The target is a DNA methylase from the FCB group.

Target sequence: MEIKKGYLSYNKTLKEKSRKLRNNSTLGEVLLWKQLRAGQMKGYKLNRQKPLGNYIVDFYCKKLNLVIEIDGKSHLLEPELDVIREQYLESLGLSVIRVTEMEVRKNMIHVLYVIESFIEQFEDSQESPVSR

Starting nanobody, numbered sequentially along the chain: EVQLVESGGGVVQPGGSLRLSCAASGFIFSKNIMYWYRQAAGIERELIATINHRGSKLYVDSVKGRFTISRDNSENTMYLQMNSLRAEDTGLYYCARLRGNLFGNLYWGQGTLVTVSS

Modelled complex:
């Protein structure tokens, strides 16, 4: 059979970094993931710690072209790099919802309201494309 | 250019009522989540109510049952009906909307002052 088991290995460096980030998630990331996982947000499937280009984003949904970022202290240490990161993601046609760790911990209802509102806006724009 | 203009603030006795307005221009009002925030002296601005494009509303616990947010998309205006006012409701009230696709990056109005005095 195929000697291609090594050939089937994918970019383990990015995958290993993503796994480490998931294993070292902040409390806010854990709490938000519990609300997002398994299609709980209106059936949309999200991925955690998704590599996109040279960045790893906190949460990603391809169908929605949506990135959700929890604004941690490490992200604020170099604000110019945060602007470049956001501009890059937007240049890919992605929408970015950024929430703070505090909002996730203390006001999860509002965080979910914002995400759900984005999904509703997305769905409303798609319901008209053919003949509505 | 985005403009948000609050009005309707004033001085009122406890238990009284006020209706705030936020006149919006420079963007497609009907497609935006709109927000009311308030700021008491020496305190950071706090979210008190929000309404999305479908009219779905969210309130913080301290104002539930007393405040009603609403919007009139034909007039590009958001409202806040405030009933059963209390001294702790005193503050500067702002309307806001998202700047672009980034949550937490808001355009703000200049605010309208509400004073609840005994």
């Amino acid at each position: 059979m195929e000697i291609k088991k090594g050939y089937l290995s994918y970019n383990k460096t990015l995958k290993e970094k993503s796994r480490k980030l998931r294993n070292n998630s902040t409390l806010g990331e854990v709490l938000l993931w519990k609300q997002l996982r398994a299609g709980q947000m209106k059936g949309y499937k999200l991925n955690r710690q998704k590599p996109l280009g040279n960045y790893i984003v906190d949460f990603y949904c391809k169908k929605l072209n949506l990135v959700i970022e929890i604004d941690g202290k490490s992200h604020l240490l170099e604000p110019e790099l945060d602007v470049i990161r956001e501009q890059y993601l937007e240049s890919l046609g992605l929408s970015v919802i950024r929430v703070t760790e505090m909002e996730v911990r203390k006001n999860m209802i509002h965080v979910l309201y914002v995400i759900e509102s984005f999904i509703e806006q997305f769905e409303d724009s798609q319901e008209s494309p053919v003949s509505r | 250019e985005v403009q948000l203009v609050e009005s309707g603030g004033g001085v009122v006795q406890p238990g009284g009522s006020l209706r705030l307005s936020c006149a919006a221009s420079g963007f497609i009002f009907s497609k935006n989540i709109m927000y009311w925030y308030r700021q008491a002296a020496g305190i950071e601005r706090e979210l008190i109510a929000t309404i999305n494009h479908r009219g779905s509303k969210l309130y913080v616990d301290s104002v539930k049952g007393r405040f009603t947010i609403s919007r009139d998309n034909s007039e590009n205006t958001m409202y806040l009906q405030m009933n059963s006012l209390r001294a702790e409701d005193t503050g500067l009230y702002y309307c806001a909307r998202l700047r672009g696709n980034l949550f937490g990056n808001l355009y703000w109005g200049q605010g309208t002052l509400v004073t609840v005095s005994s």

Every structure and binding effect described here is a computed prediction, not a measurement.

## Variant 1: L58→I

The takeaway for L58→I, in the binder's CDR2 loop, is that predicted binding deteriorates. Leucine lies against I109, H110 and Y113 on a target helix, whereas isoleucine reaches only the last two. Both side chains are hydrophobic and equal in size, so the position of the branch probably matters. The starting design remains the reference, the best design so far.

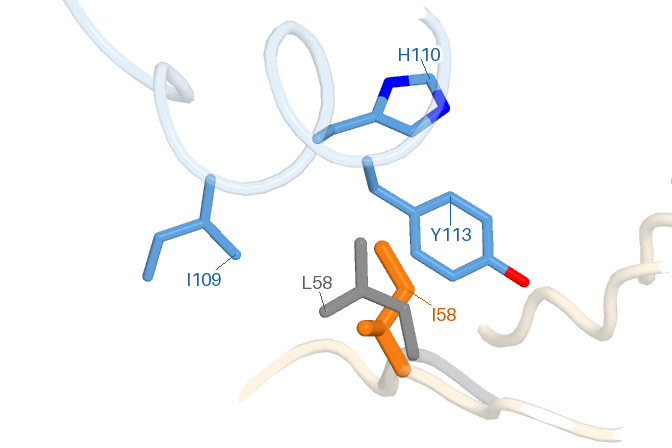
L58→I beside target I109, H110 and Y113, with the old side chain gray, the new one orange and target residues blue. Dashes in these pictures mark polar contacts in a single prediction; some don't hold up in repeat predictions, and the text doesn't count them.

## Variant 2: Y35→D + N52→Y

For Y35→D in CDR1 and N52→Y in CDR2, the computed verdict is strongly unfavorable. In the reference, binder Y35 grazes target H110 and V114, while binder N52 hydrogen-bonds to target Y113, S117 and E120. The variant cannot be placed reliably on the target, so its contacts cannot tell us which edit is responsible.

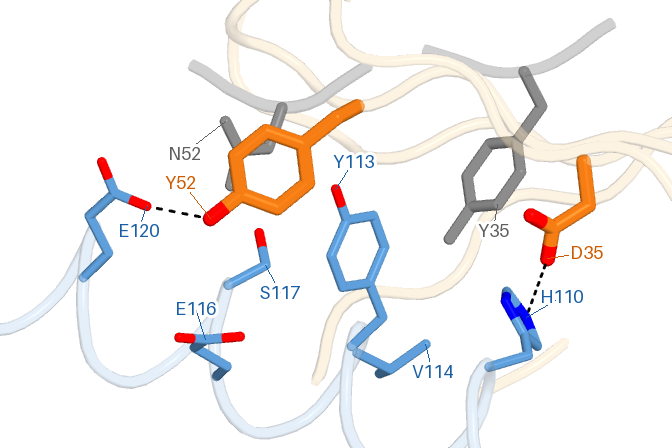
Y35→D + N52→Y with target H110, Y113, V114, S117 and E120.

## Variant 3: S56→R + N101→L

With S56→R in CDR2 and N101→L in CDR3, predicted affinity goes up. Arginine keeps serine's backbone hydrogen bond to target Y113, rests against that residue and adds salt bridges to target E116 and E120. At binder position 101, asparagine touched target S95. Leucine instead meets the hydrophobic V96, I97 and F118, and its backbone bonds to that of target R98. Binder I33 also gains contact with target Y113 and V114.

Either charge pairing or hydrophobic burial could explain the gain. Both edits enter the new reference.

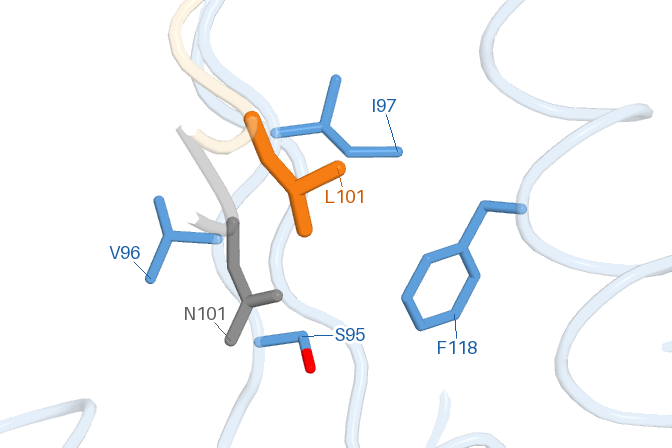
N101→L with target S95, V96, I97 and F118.

## Variant 4: L101→D

The result for L101→D is that modeled binding holds about steady. Aspartate gives up leucine's packing and backbone bond and only brushes target R98. Binder F103 and I33 lose contacts too. The contacts do not explain this tolerance, but it hints that binder R56 mattered more in the preceding pair. The reference keeps leucine.

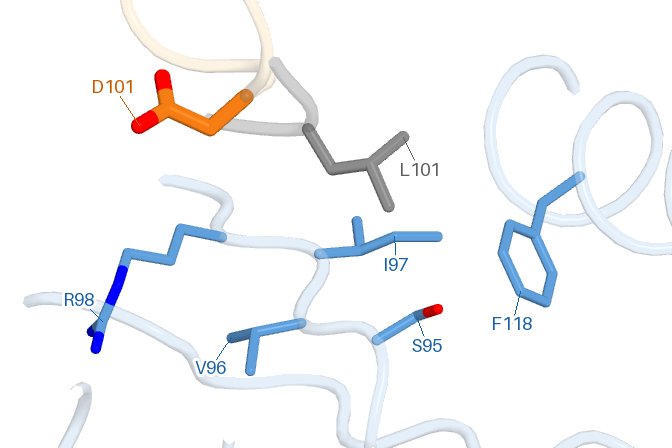
L101→D with target V96, I97, R98 and F118.

## Variant 5: L58→V

When L58→V is evaluated, the prediction is unfavorable. Valine, one carbon shorter than leucine, retains target Y113 but loses I109 and H110. As with isoleucine, a side chain that branches near the backbone seems unable to span this patch.

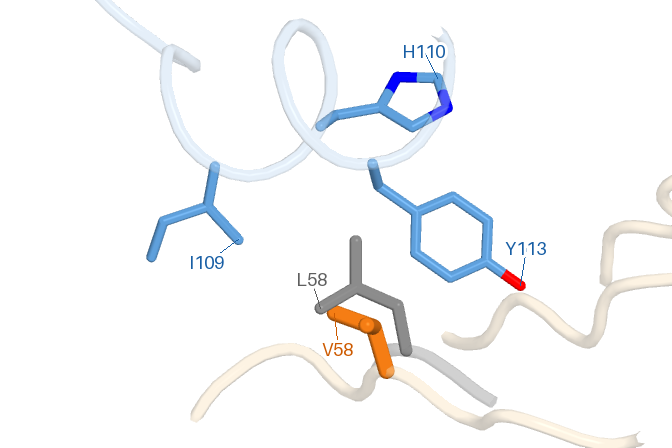
L58→V with target I109, H110 and Y113.

## Variant 6: L58→N

Expected affinity falls sharply with L58→N. Like valine, asparagine touches only target Y113. Binder T50 and R56 gain contacts, but I33 loses packing and Y35 loses a hydrogen bond to target H110. A polar amide probably makes a poor substitute for leucine on this largely nonpolar surface.

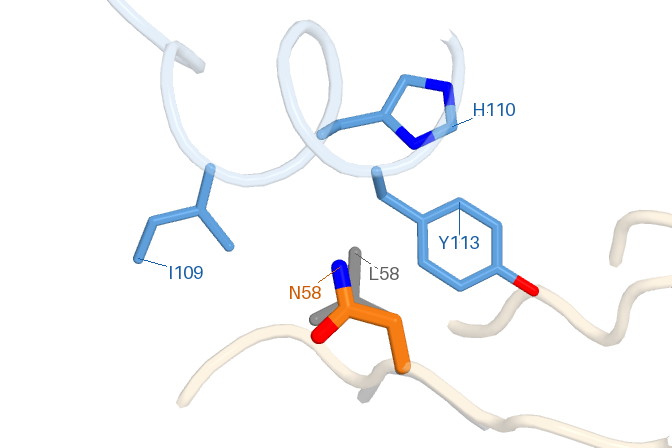
L58→N with target I109, H110 and Y113.

## Variant 7: H53→R

For H53→R in CDR2, the upshot is weaker predicted binding. Histidine sits against target E120 and Q121 and hydrogen-bonds to D124. Arginine keeps Q121 and forms a salt bridge with D124, but leaves E120. The ring's fit may be worth more here than an added charge pair.

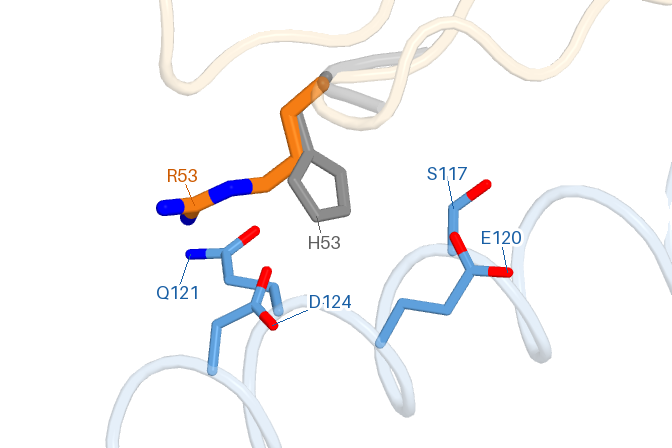
H53→R with target E120, Q121 and D124.

## Variant 8: L102→T

The computed call on L102→T, in CDR3, is favorable. Both side chains lean on target R98, and binder R54 loses its salt bridge to target E120, so the contacts offer no clear cause. Threonine is more polar and favors an extended backbone, which might suit a position beside a target strand. The edit joins the reference.

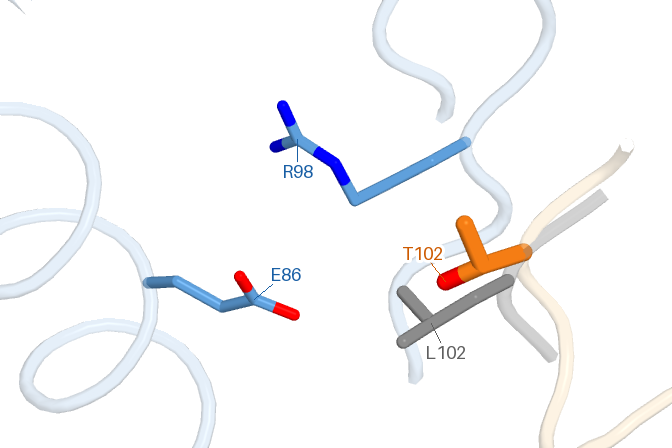
L102→T with target E86 and R98.

## Variant 9: G104→S

Predicted affinity stays roughly flat with G104→S in CDR3. Glycine has no lasting contact with the target, and serine only skims target D71 and T100, while binder L101 slips off target V96. There appears to be room for a small side chain but little for it to do. The reference keeps glycine.

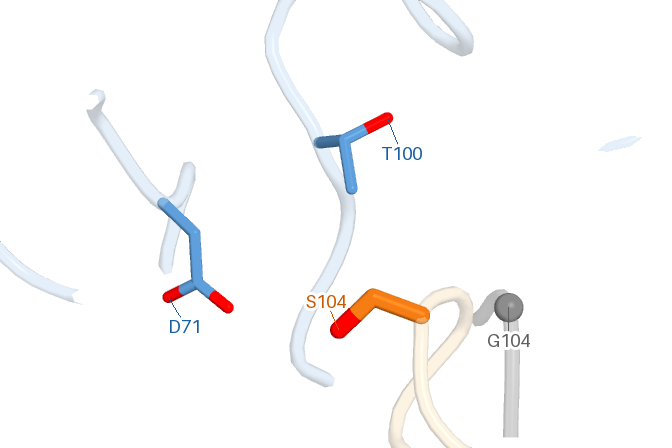
G104→S with target D71 and T100.

## Variant 10: L58→Y + L101→V

The takeaway for L58→Y + L101→V is that modeled binding deteriorates greatly. Tyrosine still covers target I109, H110 and Y113. Valine keeps target F118 and picks up S95, but loses V96, I97 and the backbone bond to R98. It is tempting to blame valine, yet aspartate lost similar contacts at little cost. Tyrosine's bulk may therefore contribute, although the pair cannot settle this.

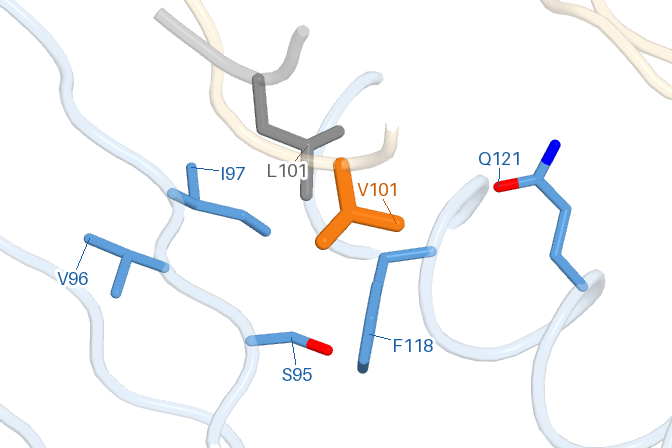
L101→V with target S95, V96, I97 and F118.

## Variant 11: R56→L + F103→R

Evaluated together, R56→L + F103→R receive a strongly unfavorable prediction. Leucine cannot form arginine's salt bridges to target E116 and E120. In CDR3, F103 had nestled among target V99, E103, H110, V111 and V114, with a backbone bond to R98. Its replacement touches only target E86, and binder L101 also loses its bond to R98. A charged group probably suits that largely hydrophobic site poorly, but either edit could be costly.

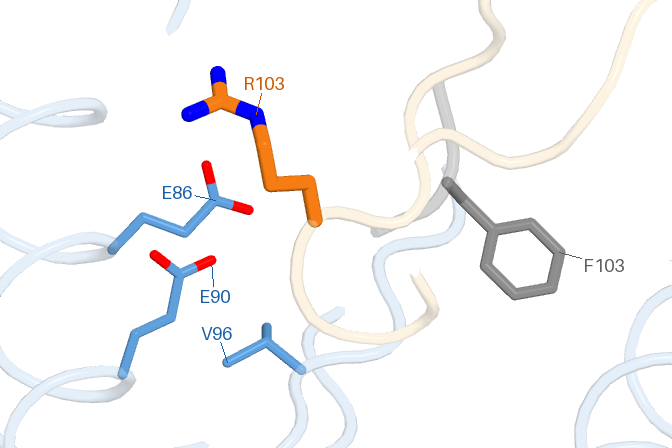
F103→R, with the old binder laid onto the new pose, near target E86, E90 and V96.

## Variant 12: K31→L

Expected affinity is essentially level after K31→L in CDR1. Both residues make a backbone hydrogen bond to target Q121, which presumably explains why exchanging the side chain matters so little. Lysine stays in the reference.

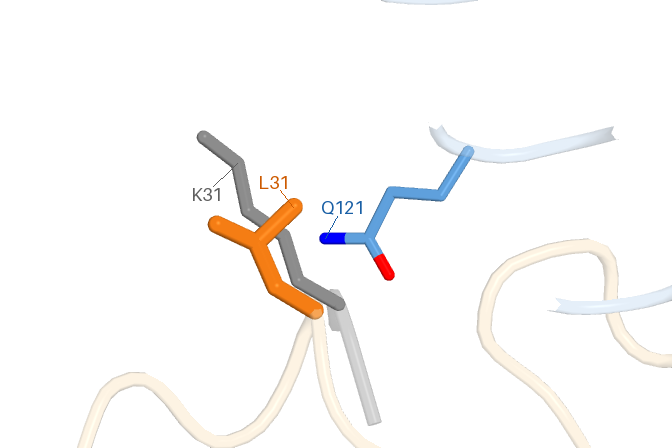
K31→L with target Q121.

## Variant 13: T102→I + F103→L

The result for T102→I + F103→L is little change in predicted binding. Isoleucine rests on target R98 as threonine does. Leucine preserves phenylalanine's backbone bond and all its packing except that on target E103, which gains a backbone hydrogen bond from binder G104. The pair seems to conserve the useful chemistry, but it is not carried forward.

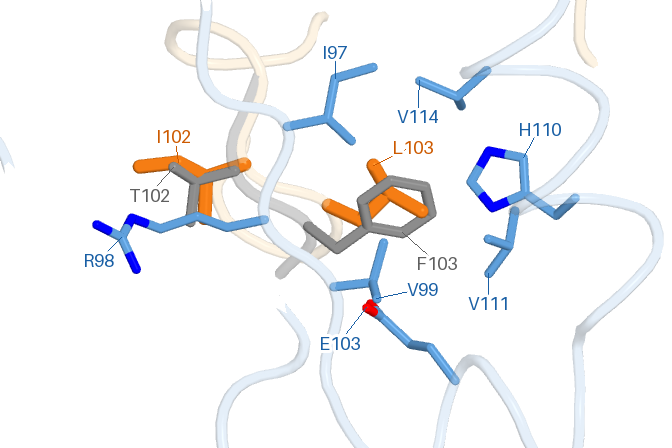
T102→I + F103→L with target R98, V99, E103, H110, V111 and V114.

## Variant 14: N52→Y + T102→H

On N52→Y + T102→H, the computed verdict is strongly unfavorable. Tyrosine trades asparagine's hydrogen bonds to target Y113, S117 and E120 for one to H110, and binder I33 and L47 lose packing on the helix. Histidine keeps target R98 and adds a hydrogen bond to E86. Both variants containing N52→Y fare badly, which suggests that a large ring disrupts this polar network, though neither tests it alone.

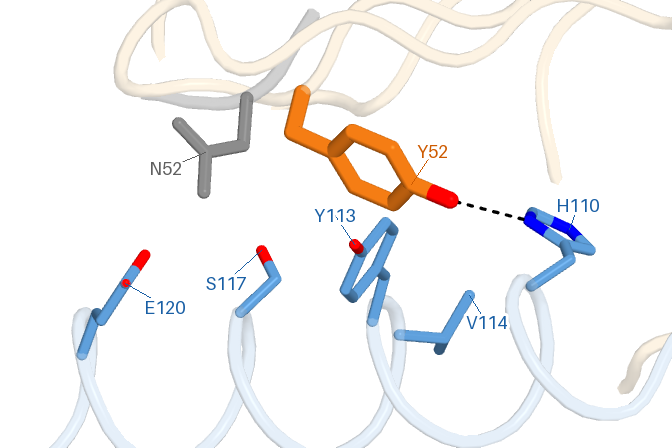
N52→Y with target H110, Y113, S117 and E120.

## Variant 15: F103→W

Predicted affinity goes down with F103→W. Tryptophan keeps the backbone bond to target R98 and adds a hydrogen bond to target E103, but loses V99 and V111. Binder I33 also parts from target V114. The larger ring probably fits less well between the target's strand and helix.

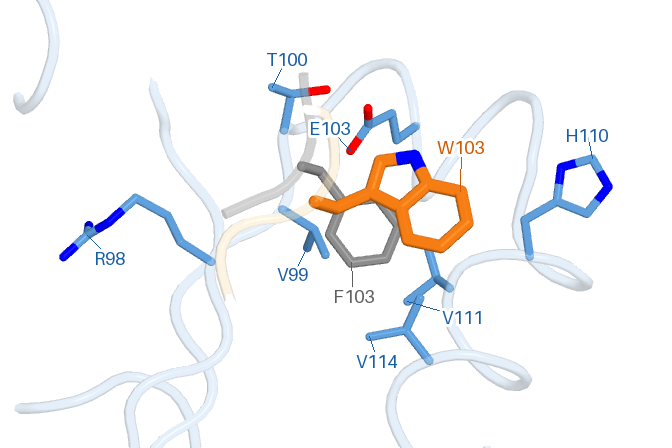
F103→W with target R98, V99, E103, H110, V111 and V114.

## Variant 16: R56→S + L101→N

For R56→S + L101→N, which restores two starting residues, the upshot is weaker modeled binding. Serine forfeits the salt bridges to target E116 and E120 and the packing on Y113. Asparagine retains target I97 and the backbone bond to R98, but loses V96 and F118. The R56 and L101 pair thus still helps a binder that carries T102.

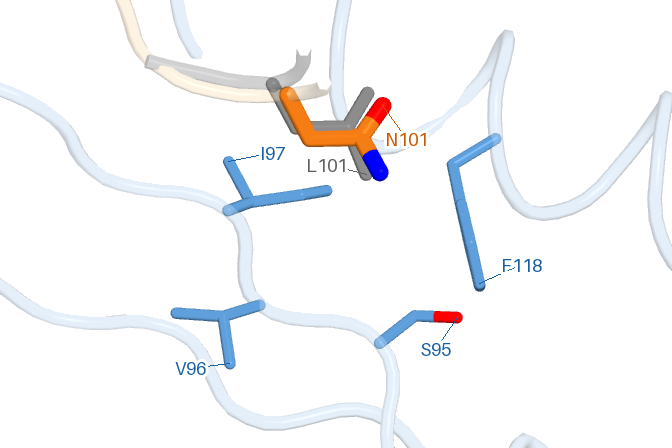
L101→N with target S95, V96, I97 and F118.

## Variant 17: L58→P + L101→H

When L58→P + L101→H is evaluated, the prediction is unfavorable. Proline holds target Y113 but loses I109 and H110. Histidine keeps most of leucine's contacts, giving up only target V96. The resemblance to L58→V points toward proline as the cause, without proving it.

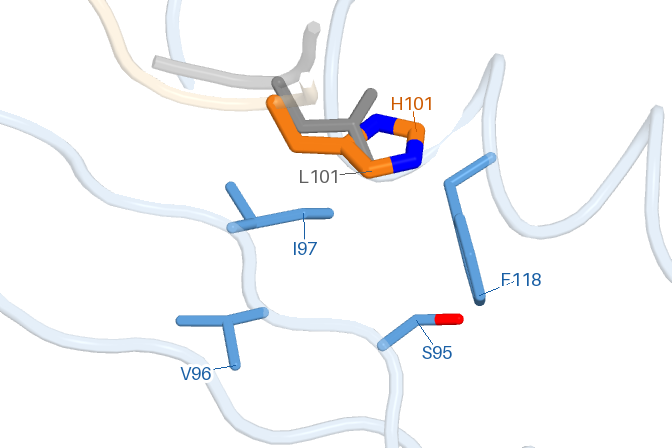
L101→H with target S95, V96, I97 and F118.

## Variant 18: F103→L

With F103→L alone, expected affinity is about flat. Leucine loses target E103 but retains V99, H110, V111, V114 and the backbone bond to R98. Compared with the tryptophan result, this suggests that reaching the valines matters more than being aromatic. The reference is unchanged.

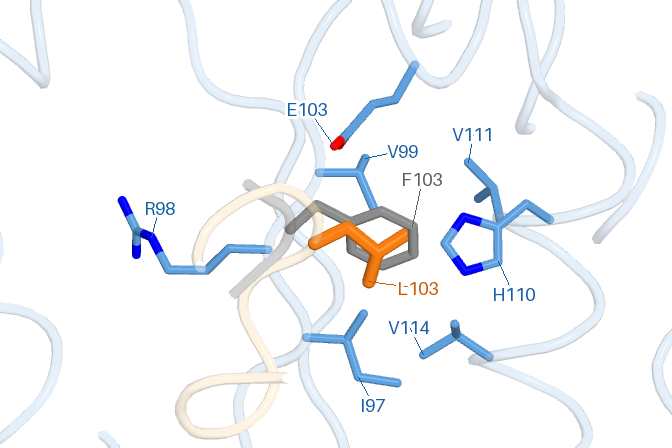
F103→L with target R98, V99, E103, H110, V111 and V114.

## What the target wants from a binder

The best design is variant 8, which carries S56→R + N101→L + L102→T. It is predicted to bind far better than the starting nanobody, and its interface is modeled with confidence.

Final sequence: EVQLVESGGGVVQPGGSLRLSCAASGFIFSKNIMYWYRQAAGIERELIATINHRGRKLYVDSVKGRFTISRDNSENTMYLQMNSLRAEDTGLYYCARLRGLTFGNLYWGQGTLVTVSS

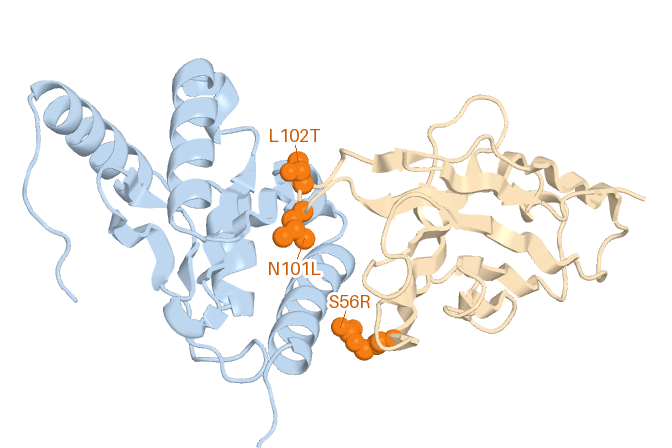
The final complex, with the target pale blue, the binder pale orange and the side chains of S56→R + N101→L + L102→T as orange spheres.

Along the target helix, the predictions favor a CDR2 that matches both shape and charge. Binder position 58 prefers leucine against target I109, H110 and Y113. Binder N52 and H53 supply compact hydrogen-bonding side chains, and R54 and R56 face the target's acidic E116, E120, E123 and D124. Binder I33, Y35, L47 and T50 add supporting contacts.

Along the target strand, they favor a CDR3 that pairs its backbone with target R98 and places phenylalanine or leucine at binder position 103. Threonine is preferred to leucine at binder position 102. Leucine at 101 packs well, although aspartate does about as well, and positions 31 and 104 tolerate the edits tried.

The predictions argue against replacing binder L58, putting arginine at 53 or enlarging 103 to tryptophan. On the less direct evidence of paired edits, they also discourage tyrosine at 52, aspartate at 35, arginine at 103 and the loss of R56.